# Side-chain substitutions in a minibinder for a bacterial four helix bundle

A tyrosine on the target, a bacterial four helix bundle protein, offered its ring to both helices of a 63-residue minibinder. Nearby, the binder's long connecting loop ran across a mixture of charged and nonpolar side chains. All structures and binding effects described here were predicted, and none was measured.

Target sequence: MKSNIVKDKSFDFAIRIVKLYQYLCVEKKEFTLSKQLLRSGTSIGAMVREAEHAESKNDFIHKFAIAQKEANESVYWLELLKATDYLNEKQFETIYNDAISILKLITSILKTTKQQLTIN

Starting binder: SEADRRRARLLERAARLLRANGAFDSFEDDIDDSDDTAGLSSAQKERAYRELMAIVRELLATD

Co-folded model of the target and the binder:
Amino acid sequence: MKSNIVKDKSFDFAIRIVKLYQYLCVEKKEFTLSKQLLRSGTSIGAMVREAEHAESKNDFIHKFAIAQKEANESVYWLELLKATDYLNEKQFETIYNDAISILKLITSILKTTKQQLTIN
Amino acid sequence: SEADRRRARLLERAARLLRANGAFDSFEDDIDDSDDTAGLSSAQKERAYRELMAIVRELLATD
């Protein structure tokens, strides 16, 4: 159940990132920061889906840690786009909140899974 | 430029893919709507994901 939630959220986020990339390229002629965000923002879901096929709990934790790193990086690029005025407050807020929500969810899953390892 | 035209073509493919799966293709008009794929089955989502990621990989490979 929770794995389906993070899978769905990260795919919806990837869609929004692709839409944002198009906007930045077409309307703002910004190609550098937007490309970095495209890579990190779509990698979250990629790692979540790789984790579905993890060979062990340790492998699962490793893949979700990479997803967490990509979520953190995406937050950074969004903040930088806002600070450089490529995104206004409204554009920034909703996609930023989505990134933070995914980051919190991944972090919670990592915490729970690591606790399971120490009990076993 | 050639890179600009390639990027535009790839983004057009992505927009068509998203529209075919019930998602709107405009960031400005849909920034508050986070439920773009709510009507898709798990199988439809998986196929859309694979097709989208193929386009993204090509976008990331361009200058």
């Amino acid at each position: 159940m929770k794995s389906n939630i993070v899978k769905d959220k990260s795919f919806d986020f990837a869609i929004r990132i692709v839409k944002l990339y198009q906007y930045l390229c077409v309307e703002k002629k910004e190609f550098t920061l937007s490309k970095q965000l495209l890579r990190s923002g779509t990698s979250i879901g990629a790692m979540v889906r790789e984790a579905e096929h993890a060979e062990s709990k340790n492998d699962f934790i490793h893949k979700f840690a990479i997803a967490q790193k990509e979520a953190n990086e995406s937050v950074y690029w969004l903040e930088l786009l806002k600070a450089t005025d490529y995104l206004n407050e409204k554009q920034f807020e909703t996609i930023y909140n989505d990134a933070i929500s995914i980051l919190k969810l991944i972090t919670s899953i990592l915490k729970t899974t690591k606790q399971q390892l120490t009990i076993n | 430029s050639e890179a600009d035209r390639r990027r535009a073509r790839l983004l057009e493919r992505a927009a068509r893919l998203l529209r075919a799966n019930g998602a709107f293709d405009s960031f400005e008009d849909d920034i508050d709507d986070s439920d773009d794929t709510a009507g898709l089955s798990s199988a439809q989502k998986e196929r859309a994901y694979r097709e989208l990621m193929a386009i993204v990989r090509e976008l990331l490979a361009t200058d």

Each candidate was compared with the parent sequence, meaning the best design up to that point. Substitutions were always in the binder and were carried forward only where stated.

1. F27L and L59W changed a loop phenylalanine that lay against target K19, L20, Y23 and Q91, and a second-helix leucine that touched target Y21 and L38. Predicted binding was greatly reduced. The complex could not be modelled reliably, so the new contacts were unknown. Losing the loop's ring, crowding the helix contact, or both may have been responsible.

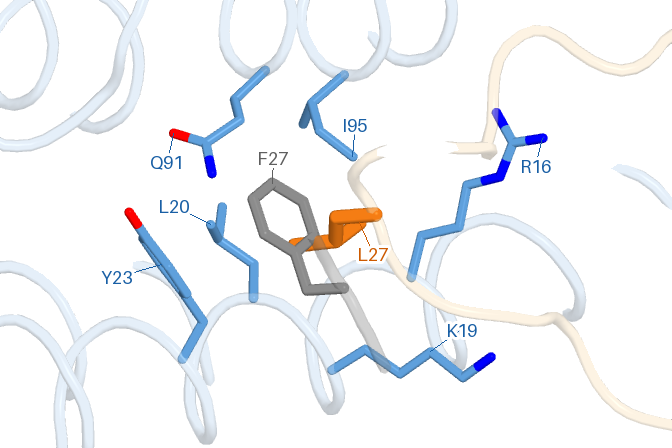
F27L is shown with the old side chain in gray, the new one in orange, and target R16, K19, L20, Y23, Q91 and I95 in blue. These views use one predicted model apiece and draw its polar contacts as dashes; only those that persist from model to model count as bonds in the text.

2. L11F enlarged a first-helix leucine resting on target Y21 and Q22, while L52E replaced a second-helix leucine on target I15 and V18. This was a much poorer predicted binder, with no dependable placement on the target. Burying a carboxylate against nonpolar side chains was a plausible cost, although L11F could also have contributed.

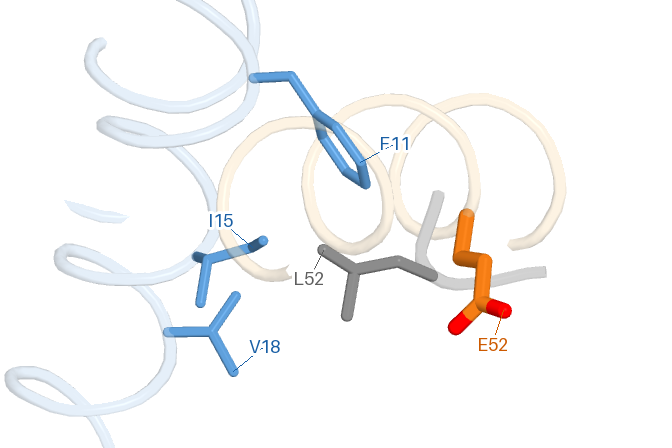
L52E appears beside target F11, I15 and V18, with the variant laid onto the parent's pose.

3. L59K put lysine in place of the leucine against target Y21 and L38. Predicted affinity decreased sharply, and the binding arrangement became uncertain. This nonpolar patch probably could not compensate a charged group for the water it would have to shed.

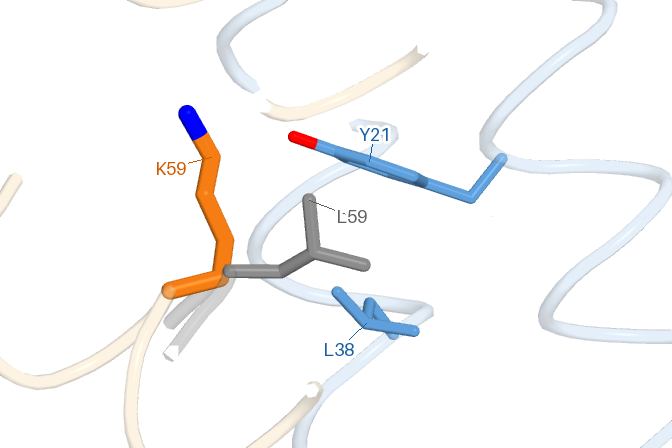
L59K is drawn with target Y21 and L38.

4. R7A shortened a first-helix arginine lying on target Y21, C25 and F31. Alongside it, L60K replaced a second-helix leucine that touched target K35, L38 and R39 and made a backbone hydrogen bond to K35. The pair was expected to hurt badly, and no trustworthy complex emerged. Alanine may have left a gap, and lysine may have been repelled by the target's positive charges.

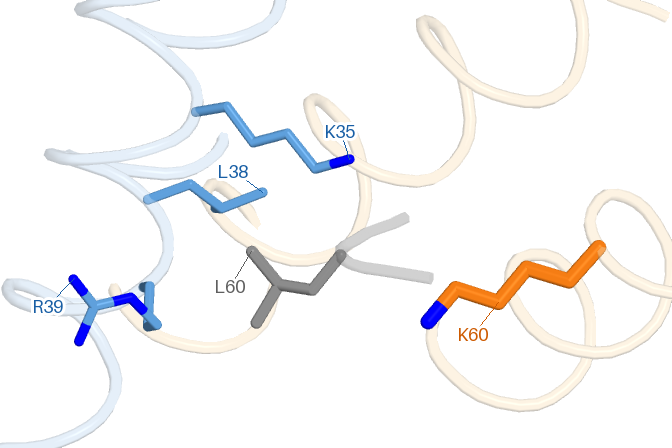
L60K is shown near target K35, L38 and R39, with the variant superimposed on the parent's pose.

5. L59M exchanged the branched leucine on target Y21 and L38 for an unbranched, similarly nonpolar side chain. Predicted binding was reduced. Methionine kept both partners, and binder E28 gained a hydrogen bond to target Y23, so the contacts did not explain the loss. Perhaps the less flexible leucine fitted more economically.

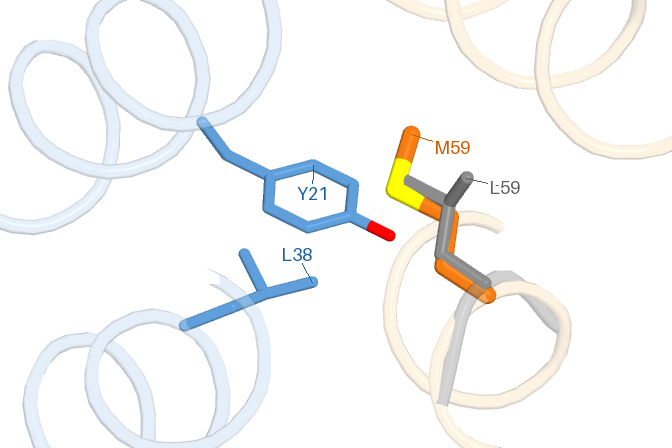
Target Y21 and L38 accompany L59M.

6. F27W and L52W introduced tryptophan at the loop position touching target K19, L20, Y23 and Q91, and at the helix position touching target I15 and V18. Predicted affinity fell steeply. No reliable binding mode was found. Either indole might have been too bulky, but their effects could not be separated.

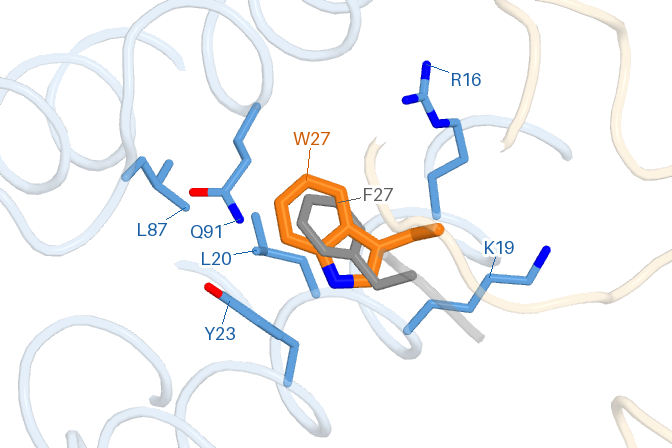
F27W is pictured among target R16, K19, L20, Y23, L87 and Q91.

7. L18Q replaced a first-helix leucine against target I15 and K19, and A61E replaced a second-helix alanine that only grazed target K35. The candidate was a poorer predicted binder. Both positions kept those contacts, while binder Y49 gained a hydrogen bond to the backbone of target A46. A polar amide may have suited I15 less well, though the glutamate's role remained open.

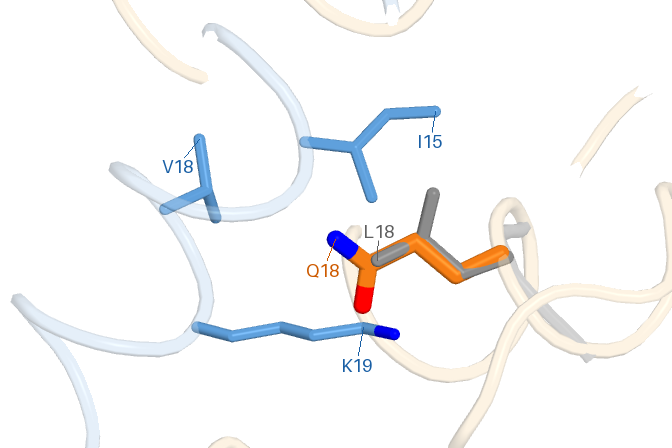
L18Q appears with target I15, V18 and K19.

8. D36P replaced a loop aspartate that formed a salt bridge with target K19. Predicted binding was improved, and this became the parent sequence. Proline settled against target D12 and I15, and neighboring binder T37 gained a backbone hydrogen bond to D12. Close packing and a stiffer loop probably outweighed the lost charge pair.

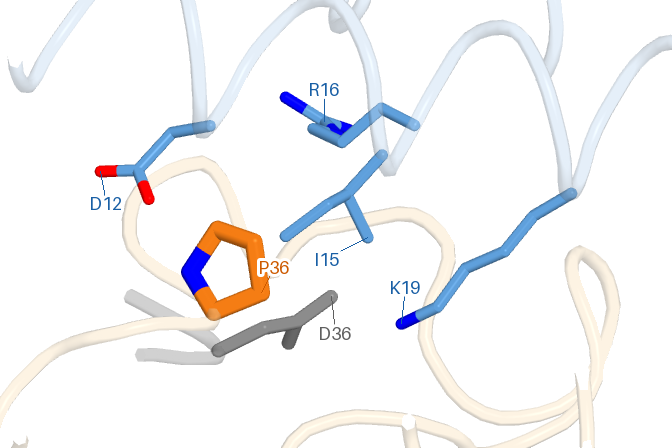
D36P is shown alongside target D12, I15, R16 and K19.

9. L18F enlarged the leucine on target I15, while D35R reversed a loop charge lying near the target's similarly negative D12. Predicted binding was essentially unchanged, and the parent sequence stayed. F18 reached target F11 as well as I15, but R35 only brushed D12, and binder L11 lost contact with target Y21. Gains and losses may have cancelled.

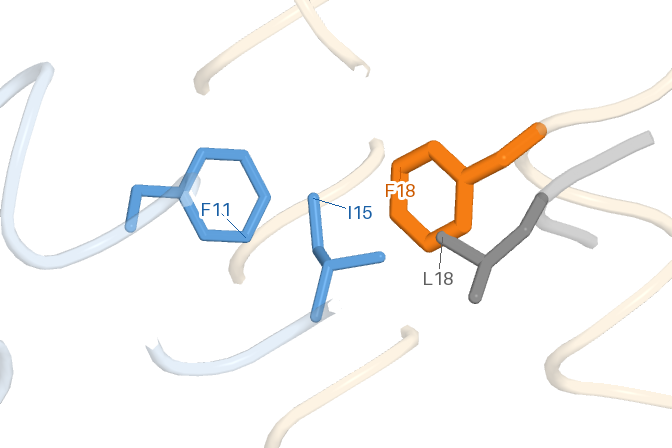
L18F is drawn beside target F11 and I15.

10. D33N and D35R replaced two loop aspartates, the first hydrogen-bonded through its backbone to target R16 and the second close to target D12. Predicted affinity increased, and both substitutions were kept. N33 preserved the backbone bond, while R35 lay against D12 and formed a salt bridge. Binder F27 also reached target I95, and binder P36 reached R16. Turning repulsion into attraction was a plausible benefit, but neither substitution was tested alone.

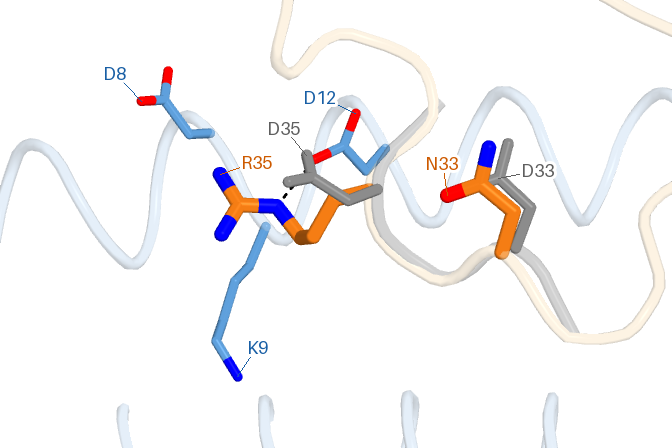
D35R and D33N are shown with target D8, K9 and D12.

11. Y49F removed the hydroxyl from a second-helix tyrosine resting on target F11 and R49. Predicted affinity stayed about level, so tyrosine was retained. Phenylalanine held those contacts and added target G45 and A46, suggesting that the ring did the useful work and the hydroxyl was dispensable.

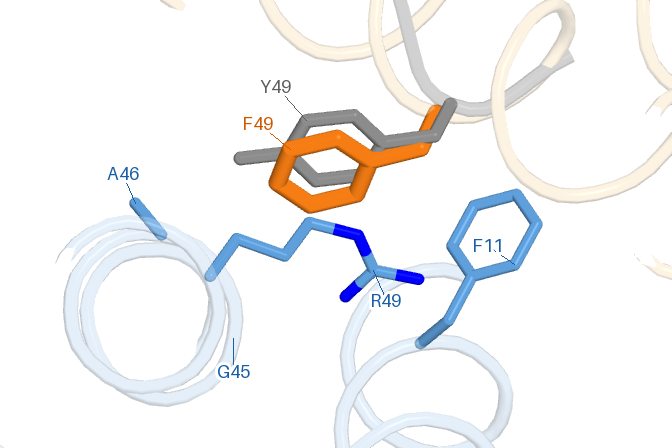
Y49F appears among target F11, G45, A46 and R49.

12. R7M replaced the arginine on target Y21, C25 and F31, and E46Y replaced a second-helix glutamate salt-bridged to target K7 and R49. Together they were expected to hurt. Methionine kept C25 and F31 but lost Y21, while tyrosine gave up the salt bridges and merely skimmed R49. Either loss could have accounted for the decline.

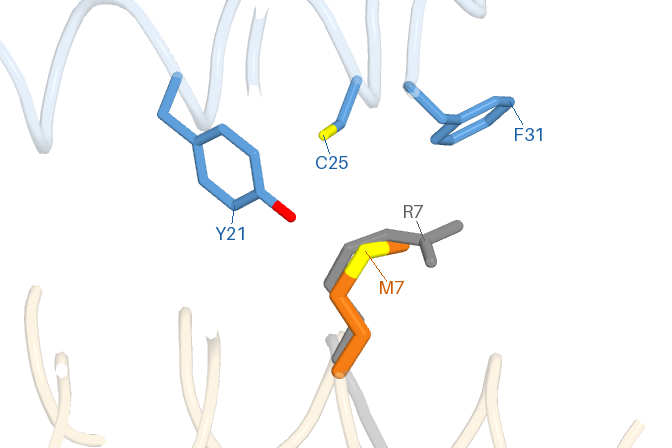
R7M is pictured with target Y21, C25 and F31.

13. F27L and R35M altered the loop's ring against target K19, L20, Y23, Q91 and I95, and its salt bridge to target D12. Predicted binding was reduced. Leucine found no lasting contact, and methionine hardly reached D12. Binder E28 also left target Y23, although binder D30 came against K19. The loop seemed to have lost both an aromatic anchor and a charge pair.

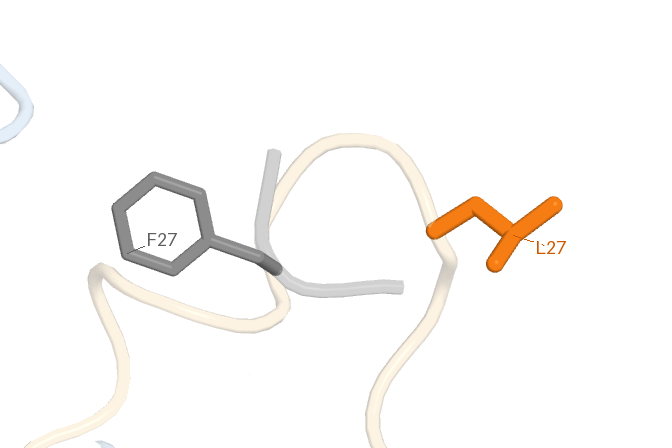
F27L is shown with the old binder laid onto the new pose and no target residue near enough to draw.

14. I31E changed a loop isoleucine that touched target K90 and Q91 and made backbone hydrogen bonds to target R16 and T94. S34N changed a serine in glancing contact with target D12, R16 and D98. Predicted affinity decreased. E31 had no consistent partner, and N34 only grazed R16. Binder F27 and E28 found new contacts, but binder D30 lost its salt bridge to target K19, suggesting a less favorable loop arrangement.

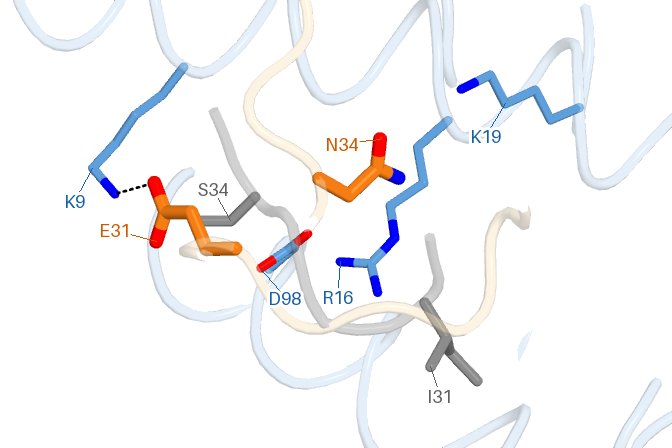
I31E and S34N appear with target K9, R16, K19 and D98, with the old binder superimposed on the new pose.

15. R7Y placed a ring where arginine had stretched across target Y21, C25 and F31. The result was a far poorer predicted binder. Tyrosine lost C25 and F31 and made only marginal contact with target Y21 and K35. A rigid ring probably could not follow the surface as the long, flexible arginine had.

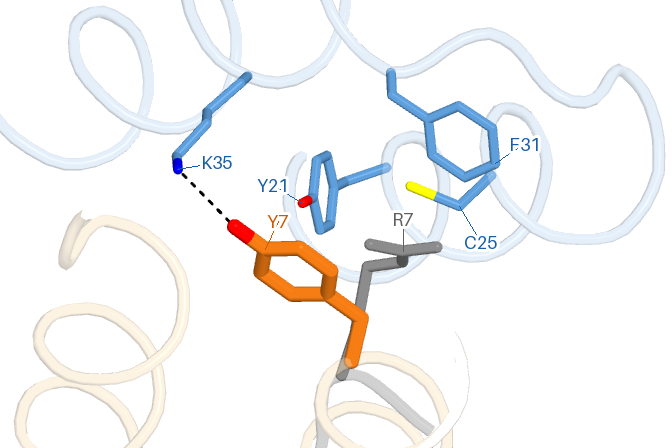
R7Y is drawn with target Y21, C25, F31 and K35.

16. L18F enlarged the leucine on target I15, and F24I replaced a loop phenylalanine that scarcely met target K19. This was a better predicted binder and became the parent sequence. F18 covered target I15, V18 and K19, while I24 made a backbone hydrogen bond to K19. Since L18F had brought no net gain in candidate 9, the benefit may have come from I24 or from how the ring fitted beside the altered loop.

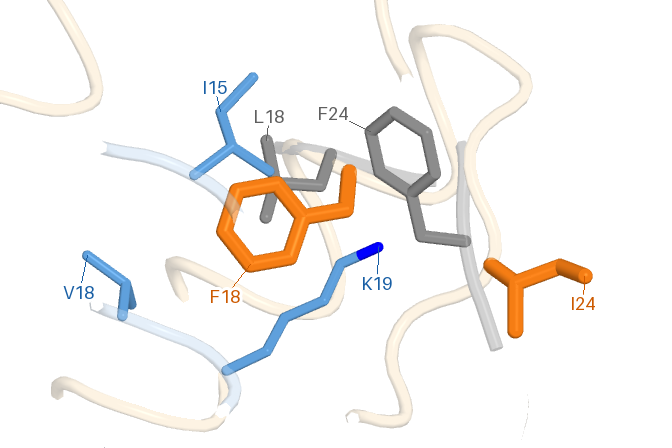
L18F and F24I are shown beside target I15, V18 and K19.

17. T37R replaced a loop threonine that touched target F11 and hydrogen-bonded to target D12 through both side chain and backbone. E46Y replaced the glutamate paired with target K7 and R49. Predicted binding was strongly reduced. R37 made no stable contact, Y46 only brushed R49, and binder I31 lost its backbone bonds to target R16 and T94. New contacts from binder F27 and D30 apparently could not offset the broken polar network.

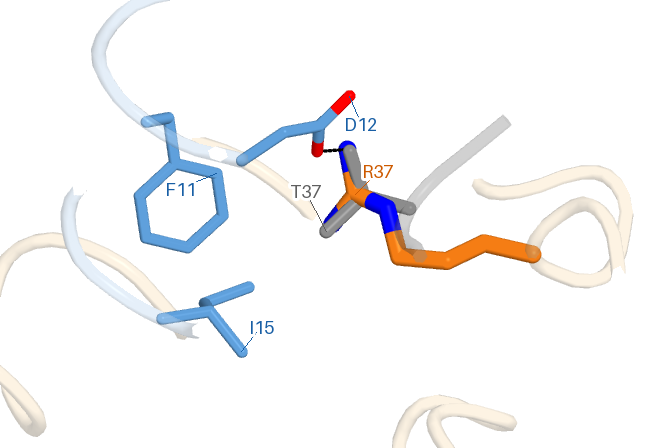
T37R appears with target F11, D12 and I15.

18. P36N changed the proline against target D12, I15 and R16, and L59Y changed the leucine against target Y21 and L38. The combination was expected to hurt considerably. N36 traded its packing for a hydrogen bond to target K19, while Y59 kept its partners, hydrogen-bonded to Y21 and reached target K35. Among other shifts, binder L11 lost Y21 and binder N33 lost its backbone bond to R16. A looser loop and a bulkier helix residue may both have disturbed the fit.

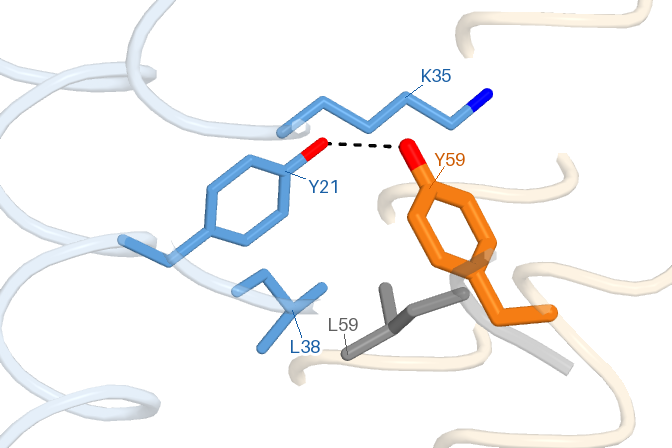
L59Y is pictured with target Y21, K35 and L38.

The best design was candidate 16, carrying L18F, F24I, D33N, D35R and D36P. It was a far better predicted binder than the start, and its interface was modelled with confidence.

Final binder: SEADRRRARLLERAARLFRANGAIDSFEDDIDNSRPTAGLSSAQKERAYRELMAIVRELLATD

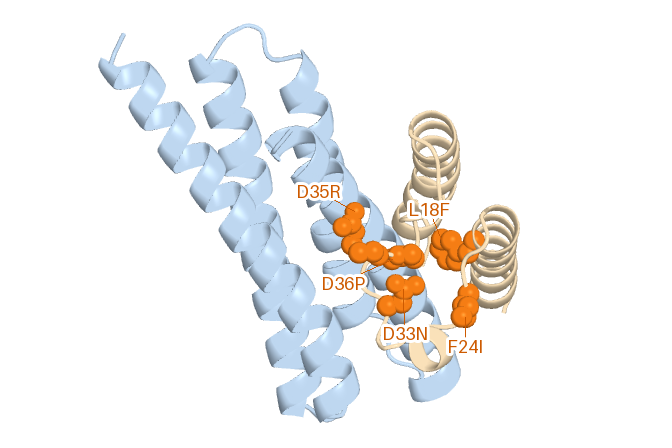
The whole final complex is shown with the target in pale blue, the binder in pale orange, and side chains that differ from the start as orange spheres.

On the binder's helices, the predictions favored closely fitted nonpolar surfaces. L59 against target Y21 and L38 was the clearest case, since even methionine fell short. The long R7 suited target Y21, C25 and F31, while F18 and L52 covered target I15 and V18, and L60 lay against target L38. Position 49 accepted either tyrosine or phenylalanine, and E46 supplied an acid for target K7 and R49.

In the loop, the predictions favored proline at 36, along with a combination of I24, F27 near target L20 and Y23, I31 near target Q91, and N33, R35 and T37 around target D12 and R16. Most of those preferences came from paired substitutions, so they were less certain individually. The models argued against charges on the nonpolar patches, aromatic rings at binder positions 7 and 59, and combinations that gave up the loop's packing or the salt bridges of E46.